# Fitting an antibody to a MarR family regulator

An aspartate on a short loop marks this site with a negative charge, amid helices and a stretch of strand. The target is a MarR family winged helix-turn-helix transcriptional regulator from uncultured Megasphaera sp., and the binder is an antibody Fv. All structures and binding changes here are computed, and none has been checked by experiment.

Target sequence: MDHLQAGHFFGIINRRSQAFITWACQAWNLSYSEYITLMALYQNDGCSQNDLCASLQSDKAMTARNVKLLEEKGFVRREQSGADKRFKYLSLTDQALAVQGKLESILKSWTDCVSRGIDEATLAKALSIMQLVADNAVHSDFALVWPEGREQHEK

Starting design: VH: EVQLLESGPELVRLGASVKVSCKASGYTSTGGKMYWVKQSHGKSLEWIGYINLNPGRTSYNQKFKGKATLTVDKSSSTAFMHLNSLTSEDSAVYYCARKPFPKSGFNVNFYWGQGTSVTVSS VL: DIVMTQAAPSVPVTPGESVSISCRSSKSLLNVLGFIELYWFLQRPGQSPQLLIYRAFNRASGVPDRFSGSGSGTAFTLRISKVEAEDVGVYYCMQEDDSTGTFGGGTKLDVK

Co-folded model of the target and the binder:
């Protein structure tokens, strides 16, 4: 694997995806990070903020800020769990459900564009490989990846 | 540990109703969806529907609309399935199943109750 | 509703052989987030179903590596290399692409 080239490709894909989503979401007054947070909630309606944070692999402060902004914009509501009154869950509002199809179509248009020219069997294999790579990154232990870095941080 | 405990076996008459419960215990995350699945003797699994434990939103397989009603008691995190107007074709094992929210990464778990046998007799 | 089809109702196999079980969907299961919400379950005789494969390709926790999933948009395969006697049971595919779910008809693995 060409390590420099792989990192370059990931960077291009990320920057272009963010640019497109930012441009497309202006009509709903959503930032990129708010859009990504809302898309995760469509898959996790009723989750806690900690569950959402884990799903996004994002820091807790950023997740909290995006949830607050989505709540202020009327997409998300905090509700108290009936079983544990200290525990709150995040539910999608009727406004969020009403626009779900349109917001999902934005992402579908992008993925159709970037996957153009790739047959379905090859695309499925590529997605499975990318999922494995992402999972390895999520479960990585930096000190095991680069032991010299542990010594430097302990100084 | 995640456990789903369903209510015990039911022997019921034609035309009656039955209510099956499914209580989750031993897990650290709340919320999500509770699925209900029918399996007649010697037959395949049939998806009935789900109920979102918070806020209680439901979705039904078209085949079971009017037959099954899913509810939840939010205070006890117990899901219920009510079957009405029972016929012999409703005799089956009924499972509840839950897919919890991921604790980290992309890992998925899927937990099943032990099944509730419902027998409809004349 | 999405129809899930497992064309083979049963497959005989001898322990040590490899087998593939097929599942087709009536429409593509690739969602807008890039996931394929396709699941494989095993139901051993007298037991509740258990998860084998999630999102088409991934083994659930505790599932031996002789089980693998593959496929694309509408066509999916569960492969079992070197079948063991304990693998007897019925294998179901299931999709969950929207607010609904659908099972295939099941494929019985008849281990001799």
């Amino acid at each position: 694997m060409d390590h420099l080239q792989a990192g370059h490709f990931f960077g291009i894909i990320n920057r272009r995806s963010q640019a497109f989503i930012t441009w497309a979401c202006q009509a709903w007054n959503l930032s990129y990070s708010e859009y990504i947070t809302l898309m995760a909630l469509y898959q996790n309606d009723g989750c806690s903020q900690n569950d959402l944070c884990a799903s996004l692999q994002s820091d807790k402060a950023m997740t909290a800020r995006n949830v607050k902004l989505l709540e202020e914009k009327g997409f998300v509501r905090r509700e108290q769990s009936g079983a544990d009154k200290r525990f709150k869950y995040l539910s999608l509002t009727d406004q969020a459900l009403a626009v779900q199809g349109k917001l999902e179509s934005i992402l579908k248009s992008w993925t159709d564009c970037v996957s153009r020219g790739i047959d379905e069997a090859t695309l499925a294999k590529a997605l499975s490989i990318m999922q494995l790579v992402a999972d390895n990154a999520v479960h990585s232990d930096f000190a095991l990846v680069w032991p010299e870095g542990r010594e430097q941080h302990e100084k | 540990e995640v456990q789903l405990l369903e209510s015990g076996p039911e022997l019921v008459r034609l035309g009656a109703s039955v209510k099956v419960s499914c209580k989750a215990s031993g897990y650290t995350s709340t919320g999500g969806k509770m699925y209900w699945v029918k399996q007649s003797h010697g037959k395949s699994l049939e998806w009935i529907g789900y109920i979102n434990l918070n806020p209680g939103r439901t979705s039904y397989n078209q085949k079971f609309k009017g037959k099954a009603t899913l509810t939840v008691d939010k205070s006890s995190s117990t899901a219920f399935m009510h079957l009405n107007s029972l016929t012999s074709e409703d005799s089956a094992v009924y499972y509840c199943a839950r897919k919890p929210f991921p604790k980290s990464g992309f890992n998925v778990n899927f937990y099943w109750g032990q099944g509730t046998s419902v027998t409809v007799s004349s | 509703d999405i129809v899930m089809t497992q064309a083979a109702p049963s497959v005989p196999v001898t322990p040590g052989e490899s087998v593939s079980i097929s599942c087709r969907s009536s429409k593509s299961l690739l969602n807008v987030l890039g996931f394929i919400e396709l699941y494989w379950f095993l139901q051993r005789p007298g037991q509740s179903p258990q998860l084998l494969i999630y999102r088409a390709f991934n083994r659930a926790s505790g599932v031996p590596d002789r089980f693998s999933g593959s496929g694309s948009g509408t066509a999916f395969t569960l492969r079992i290399s070197k079948v063991e006697a304990e693998d007897v049971g019925v294998y179901y595919c299931m999709q969950e692409d929207d607010s609904t779910g659908t099972f295939g008809g099941g494929t019985k693995l008849d281990v001799k």

Numbering runs sequentially along each chain and follows no antibody scheme. Each variant is built on, and compared with, the best design so far.

## 1. What does light-chain N58Q do?

The edit is expected to leave affinity about the same and is not kept. In CDR-L2, light-chain Asn58 hydrogen-bonds to Gln131 on a target helix, whereas the longer glutamine only grazes target Ser128 and Gln131. That bond therefore seems to contribute little.

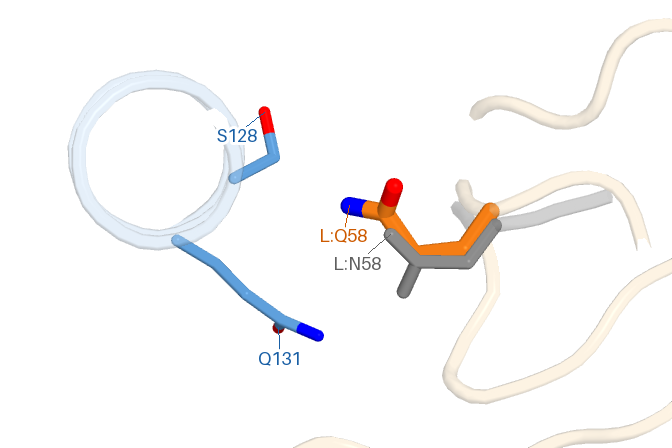
Light-chain N58Q, with the old side chain in gray, the new one in orange, and target Ser128 and Gln131 in blue. Throughout, dashed lines are the polar contacts of just the one model drawn; the description keeps to bonds found in a majority of the models.

## 2. How does heavy-chain R57S fare?

It is predicted to diminish binding sharply and is dropped. Heavy-chain Arg57, in CDR-H2, forms a salt bridge with the target's loop aspartate, Asp45. Serine has neither the charge nor the reach for this, which may be why the variant cannot be placed reliably on the target.

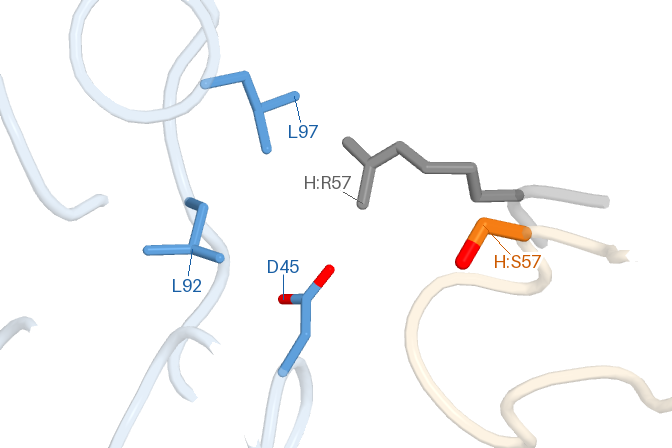
Heavy-chain R57S with target Asp45, Leu92 and Leu97.

## 3. What follows from heavy-chain P102L + F106I with light-chain F35S?

Together they are expected to hurt, so none is kept. In CDR-H3, heavy-chain Phe106 rests against target Ala134 and Asp135, but isoleucine holds only the latter. Heavy-chain Leu102 is as peripheral as the proline it replaces, and light-chain Ser35 gives up a faint touch on target Gln131. Losing two aromatic rings may thin the packing, though no edit can be singled out.

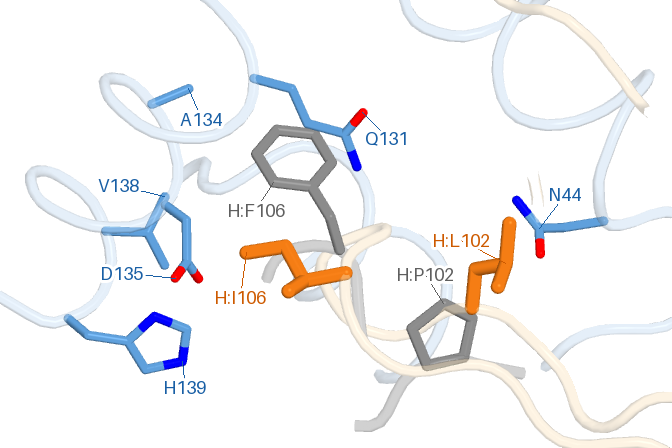
Heavy-chain P102L + F106I with target residues including Asn44, Ala134 and Asp135.

## 4. What about heavy-chain T30G + F106S with light-chain L33V?

This set is expected to reduce affinity greatly and is discarded. Beforehand, heavy-chain Thr30 skims the target, heavy-chain Phe106 meets target Ala134 and Asp135, and light-chain Leu33 meets target Gln43. All three side chains shrink, plausibly removing contact surface, but there is no dependable model of the complex to show it.

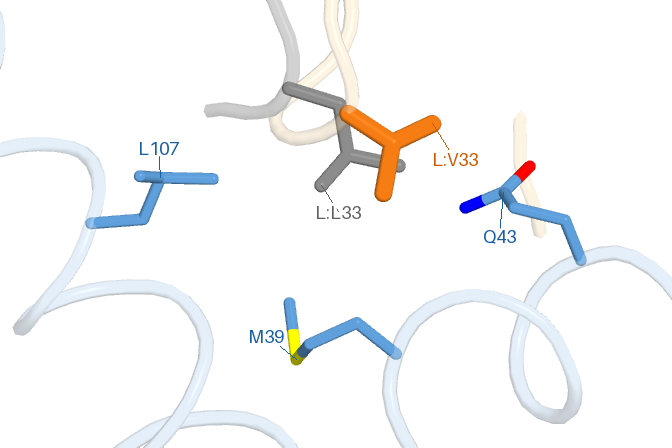
Light-chain L33V with target Met39, Gln43 and Leu107.

## 5. What happens with light-chain L33Y?

It is predicted to boost binding strongly, giving a new best design so far. Leucine at this CDR-L1 position leans on target Gln43. Tyrosine spreads across target Met39, Gln43 and Glu104 and hydrogen-bonds to the glutamate. It likely suits this mixed helical patch because the ring covers nonpolar atoms while the hydroxyl offers a polar partner.

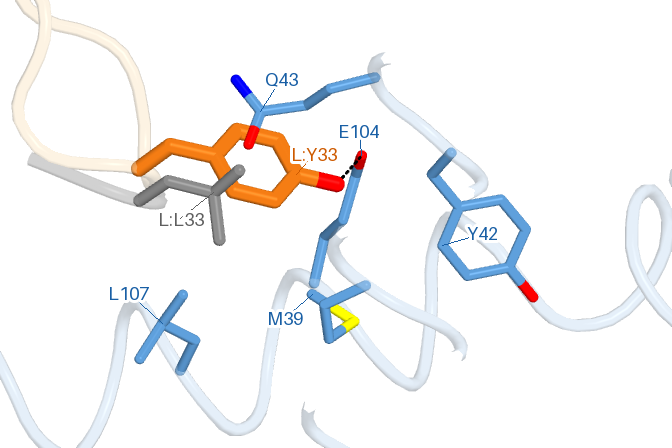
Light-chain L33Y with target Met39, Tyr42, Gln43, Glu104 and Leu107.

## 6. How does heavy-chain F101P with light-chain Y33L + D98E compare?

The combination is expected to hurt badly and is set aside. It removes the heavy-chain Phe101 ring from the target loop around Gly46, undoes the light-chain tyrosine, and retains an acid at light-chain position 98, previously close to target Glu104. No trustworthy arrangement of the complex emerges. Variant 5 suggests that losing tyrosine accounts for at least part of the cost.

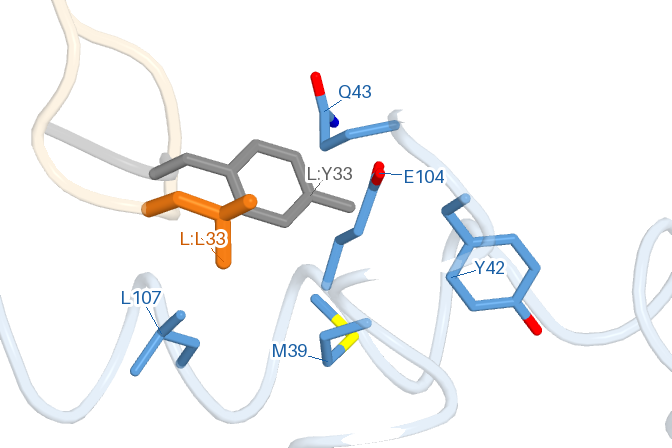
Light-chain Y33L with target Met39, Tyr42, Gln43, Glu104 and Leu107.

## 7. What does light-chain Y33N do?

Asparagine is expected to reduce affinity steeply, so tyrosine stays. The small amide only brushes target Gln43 and Leu107, losing the ring's packing and the bond to target Glu104. Polarity without reach appears insufficient, even with a new salt bridge between heavy-chain Lys103 and target Asp51.

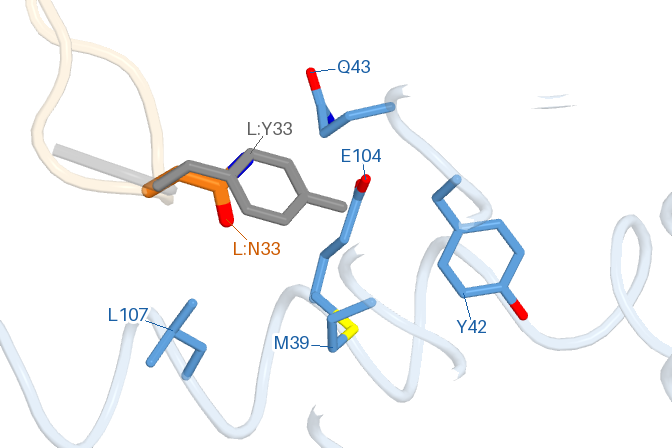
Light-chain Y33N with target Met39, Tyr42, Gln43, Glu104 and Leu107.

## 8. What comes of heavy-chain G105A with light-chain R55K + D97L?

These edits are expected to help, and all three are carried forward. Heavy-chain Gly105, in CDR-H3, makes only glancing contacts, whereas alanine forms a backbone-to-backbone hydrogen bond with target Ala54, perhaps by stiffening the loop. Light-chain Lys55 just reaches target Gln131, and light-chain Leu97 makes no lasting contact. Elsewhere, light-chain Phe35 settles against target Gln131, and light-chain Asp98 no longer crowds the like charge of target Glu104. The credit cannot be divided among the edits.

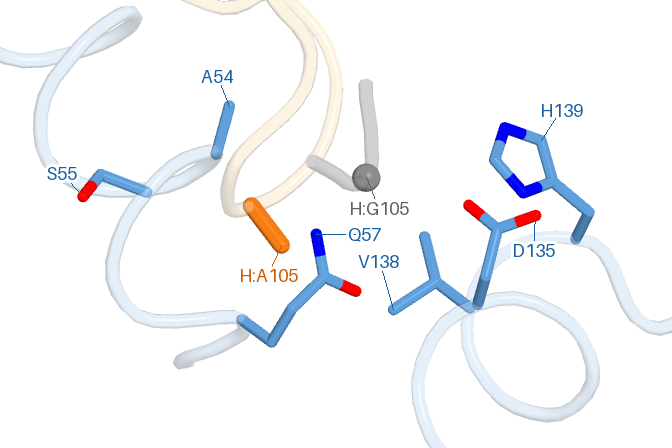
Heavy-chain G105A with target residues including Ala54, Ser55 and Gln57.

## 9. How does light-chain V32W fare?

Tryptophan is predicted to diminish binding greatly and is not adopted. Light-chain Val32, in CDR-L1, fits against target Glu104 and Lys108, which the much larger indole only skims. Its bulk may shift the loop, since neighboring light-chain Tyr33 loses both its packing and its hydrogen bond with target Glu104.

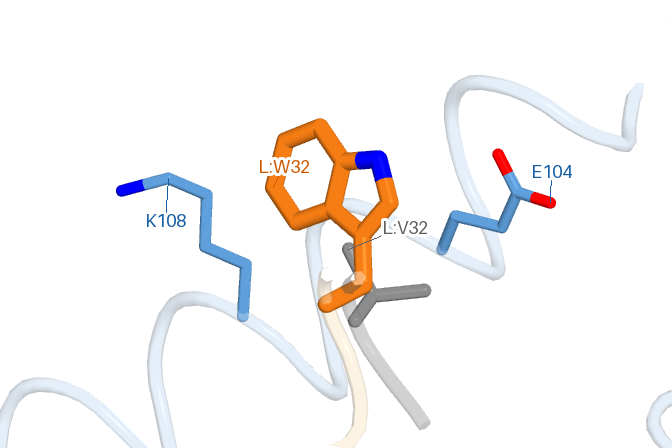
Light-chain V32W with target Glu104 and Lys108.

## 10. What about light-chain N58D?

This edit is expected to hurt severely, and asparagine remains. Aspartate keeps the hydrogen bond to target Gln131, so the local contacts do not explain the result. The added negative charge may shift the binding arrangement, as light-chain Tyr33 loses its bond to target Glu104 and heavy-chain Ala105 its bond to target Ala54.

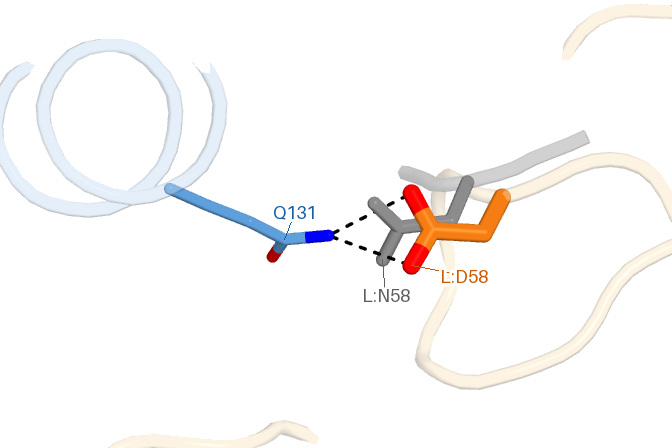
Light-chain N58D with target Gln131.

## 11. What follows from heavy-chain P102H + A105L with light-chain V32I?

The trio is expected to reduce affinity sharply and is dropped. Heavy-chain His102 finds no steady partner, and heavy-chain Leu105 lacks the backbone bond to target Ala54. Light-chain Ile32 preserves valine's contacts, yet light-chain Tyr33 lets go of target Glu104. Larger side chains may disturb both loops, although their separate effects are unknown.

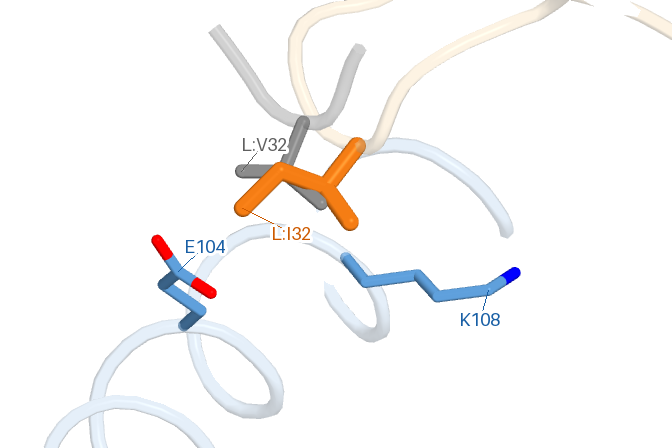
Light-chain V32I with target Glu104 and Lys108.

## 12. What happens with heavy-chain N54G?

Glycine is expected to enhance affinity, and this variant becomes the best design so far. In CDR-H2, heavy-chain Asn54 lies against Tyr89 on a target strand and hydrogen-bonds to it. Glycine bonds to that tyrosine through its backbone, while heavy-chain Pro55 gains packing against target Asp45 and Gly46. Removing the side chain probably lets the loop sit closer.

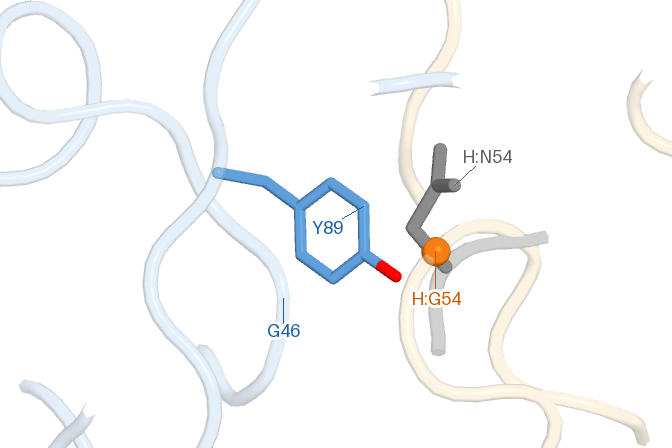
Heavy-chain N54G with target Gly46 and Tyr89.

## 13. What does heavy-chain P55K do?

It is predicted to diminish binding steeply, so proline is retained. Its ring nestles against target Asp45, Gly46 and Tyr89. Lysine trades this for a salt bridge with target Glu79, which also brings it near the positive charge of target Arg77. Compact packing seems worth more here than a charge pair with repulsion attached.

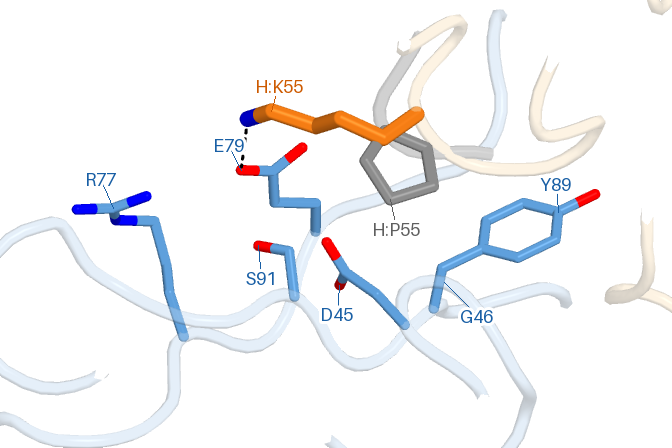
Heavy-chain P55K with target residues including Asp45, Arg77, Glu79 and Tyr89.

## 14. How does light-chain L30T compare?

Threonine is expected to hurt and is not kept. Light-chain Leu30, in CDR-L1, lightly touches target Leu123 and Leu127, while the shorter, more polar threonine makes no stable contact. Light-chain Phe35 and Phe57 also lose packing on target Gln131 and Ala124, respectively, so leucine may help seat the chain along this helix.

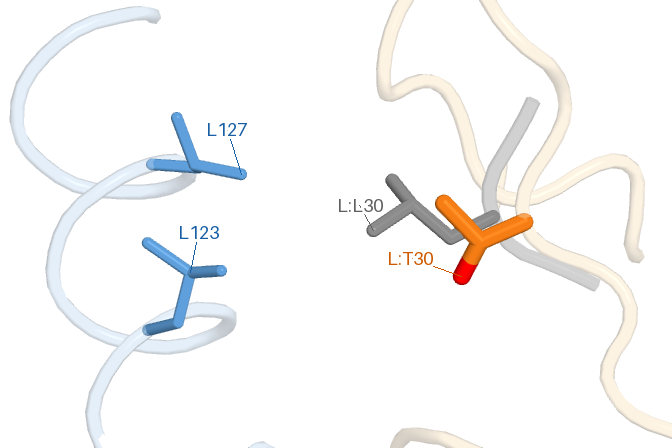
Light-chain L30T with target Leu123 and Leu127.

## 15. What does light-chain Y33L do alone?

Returning to leucine is expected to reduce affinity greatly, so tyrosine stays. Leucine holds on to target Leu107 but gives up target Met39, Gln43 and Glu104, hydrogen bond included. This mirrors variant 5, though neither comparison separates the ring's contribution from the hydroxyl's.

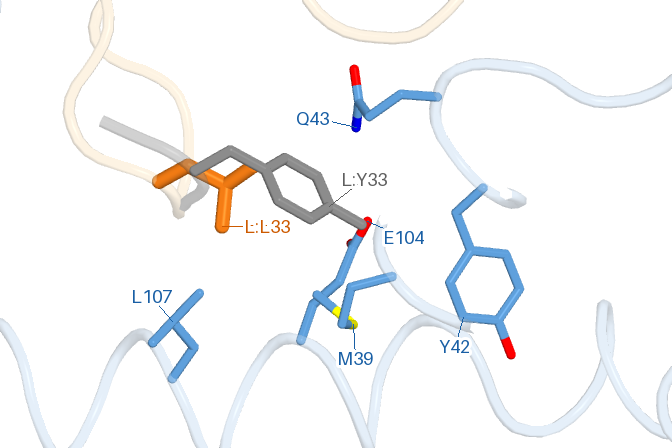
Light-chain Y33L with target Met39, Tyr42, Gln43, Glu104 and Leu107.

## 16. How does heavy-chain F101P fare alone?

Proline is predicted to diminish binding and is set aside. In CDR-H3, heavy-chain Phe101 covers the target loop from Asn44 to Cys47, plus target Asp51. Proline reaches only target Cys47 and Asp51, suggesting that this surface favors a broad ring.

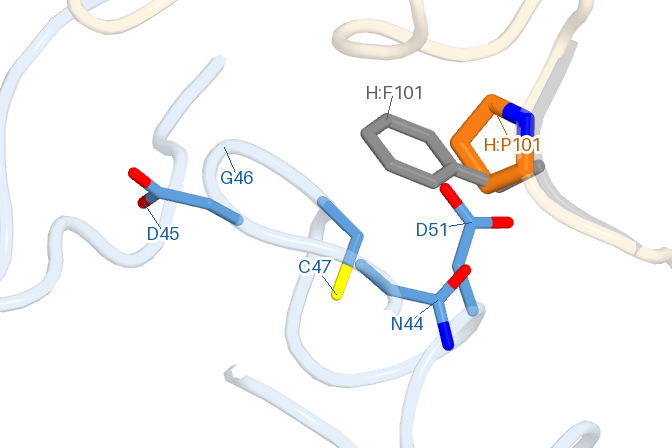
Heavy-chain F101P with target Asn44, Asp45, Gly46, Cys47 and Asp51.

## 17. What about heavy-chain F101Q?

The edit is expected to hurt, leaving phenylalanine in place. Glutamine hydrogen-bonds to the backbone of target Asp45 but packs against target Cys47 alone. Heavy-chain Lys103 gains a salt bridge with target Asp51, while heavy-chain Ala105 loses its backbone bond. The new polar contacts apparently cannot replace the ring's coverage.

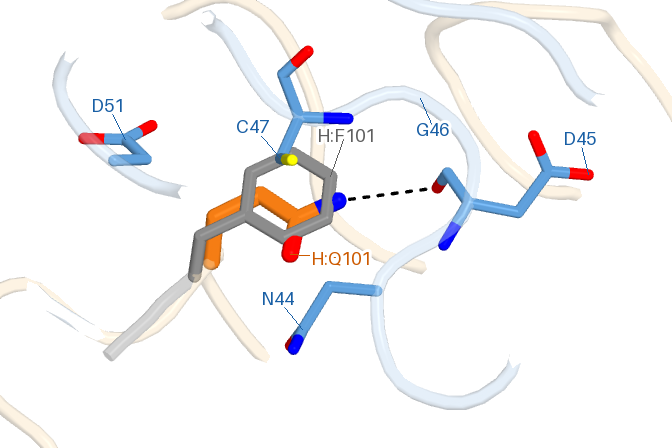
Heavy-chain F101Q with target Asn44, Asp45, Gly46, Cys47 and Asp51.

## The resulting design

Variant 12 is the best overall and is predicted to bind far better than the start. It carries heavy-chain N54G + G105A and light-chain L33Y + R55K + D97L.

Final design: VH: EVQLLESGPELVRLGASVKVSCKASGYTSTGGKMYWVKQSHGKSLEWIGYINLGPGRTSYNQKFKGKATLTVDKSSSTAFMHLNSLTSEDSAVYYCARKPFPKSAFNVNFYWGQGTSVTVSS VL: DIVMTQAAPSVPVTPGESVSISCRSSKSLLNVYGFIELYWFLQRPGQSPQLLIYKAFNRASGVPDRFSGSGSGTAFTLRISKVEAEDVGVYYCMQELDSTGTFGGGTKLDVK

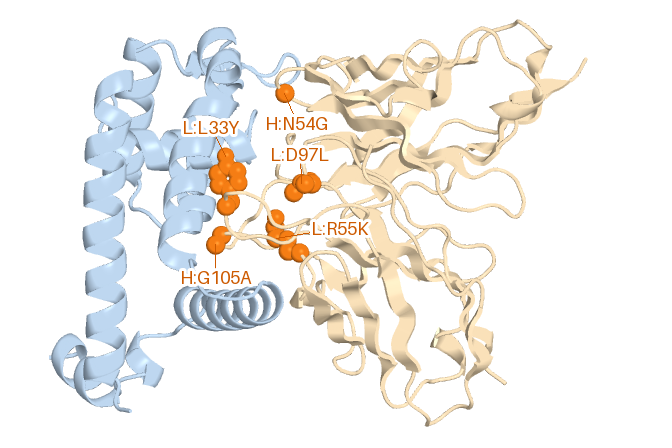
The whole final complex, with the target in pale blue, the binder in pale orange, and side chains that differ from the start as orange spheres.

## What this target wants from a binder

Around the target's Asp45 loop, the predictions favor a long, positive side chain at heavy-chain position 57 and a broad aromatic ring at heavy-chain position 101. Beside them, compact heavy-chain Gly54 and Pro55 fit against the loop and target Tyr89.

On the helical patch of target Met39, Gln43 and Glu104, they favor light-chain Tyr33, with the small, nonpolar light-chain Val32 next to it. Along the target helix bearing Leu127 and Gln131, they prefer hydrophobic leucine at light-chain position 30 and a neutral amide at light-chain position 58. Heavy-chain Ala105 and Phe106 and light-chain Lys55 and Leu97 are supported only by combined edits.

The predictions argue against giving up the rings at light-chain position 33 and heavy-chain position 101, or the arginine at heavy-chain position 57. They also disfavor great bulk at light-chain position 32, an acid at light-chain position 58, and lysine at heavy-chain position 55. In these models, a new hydrogen bond or salt bridge does not repay the loss of a well-packed ring.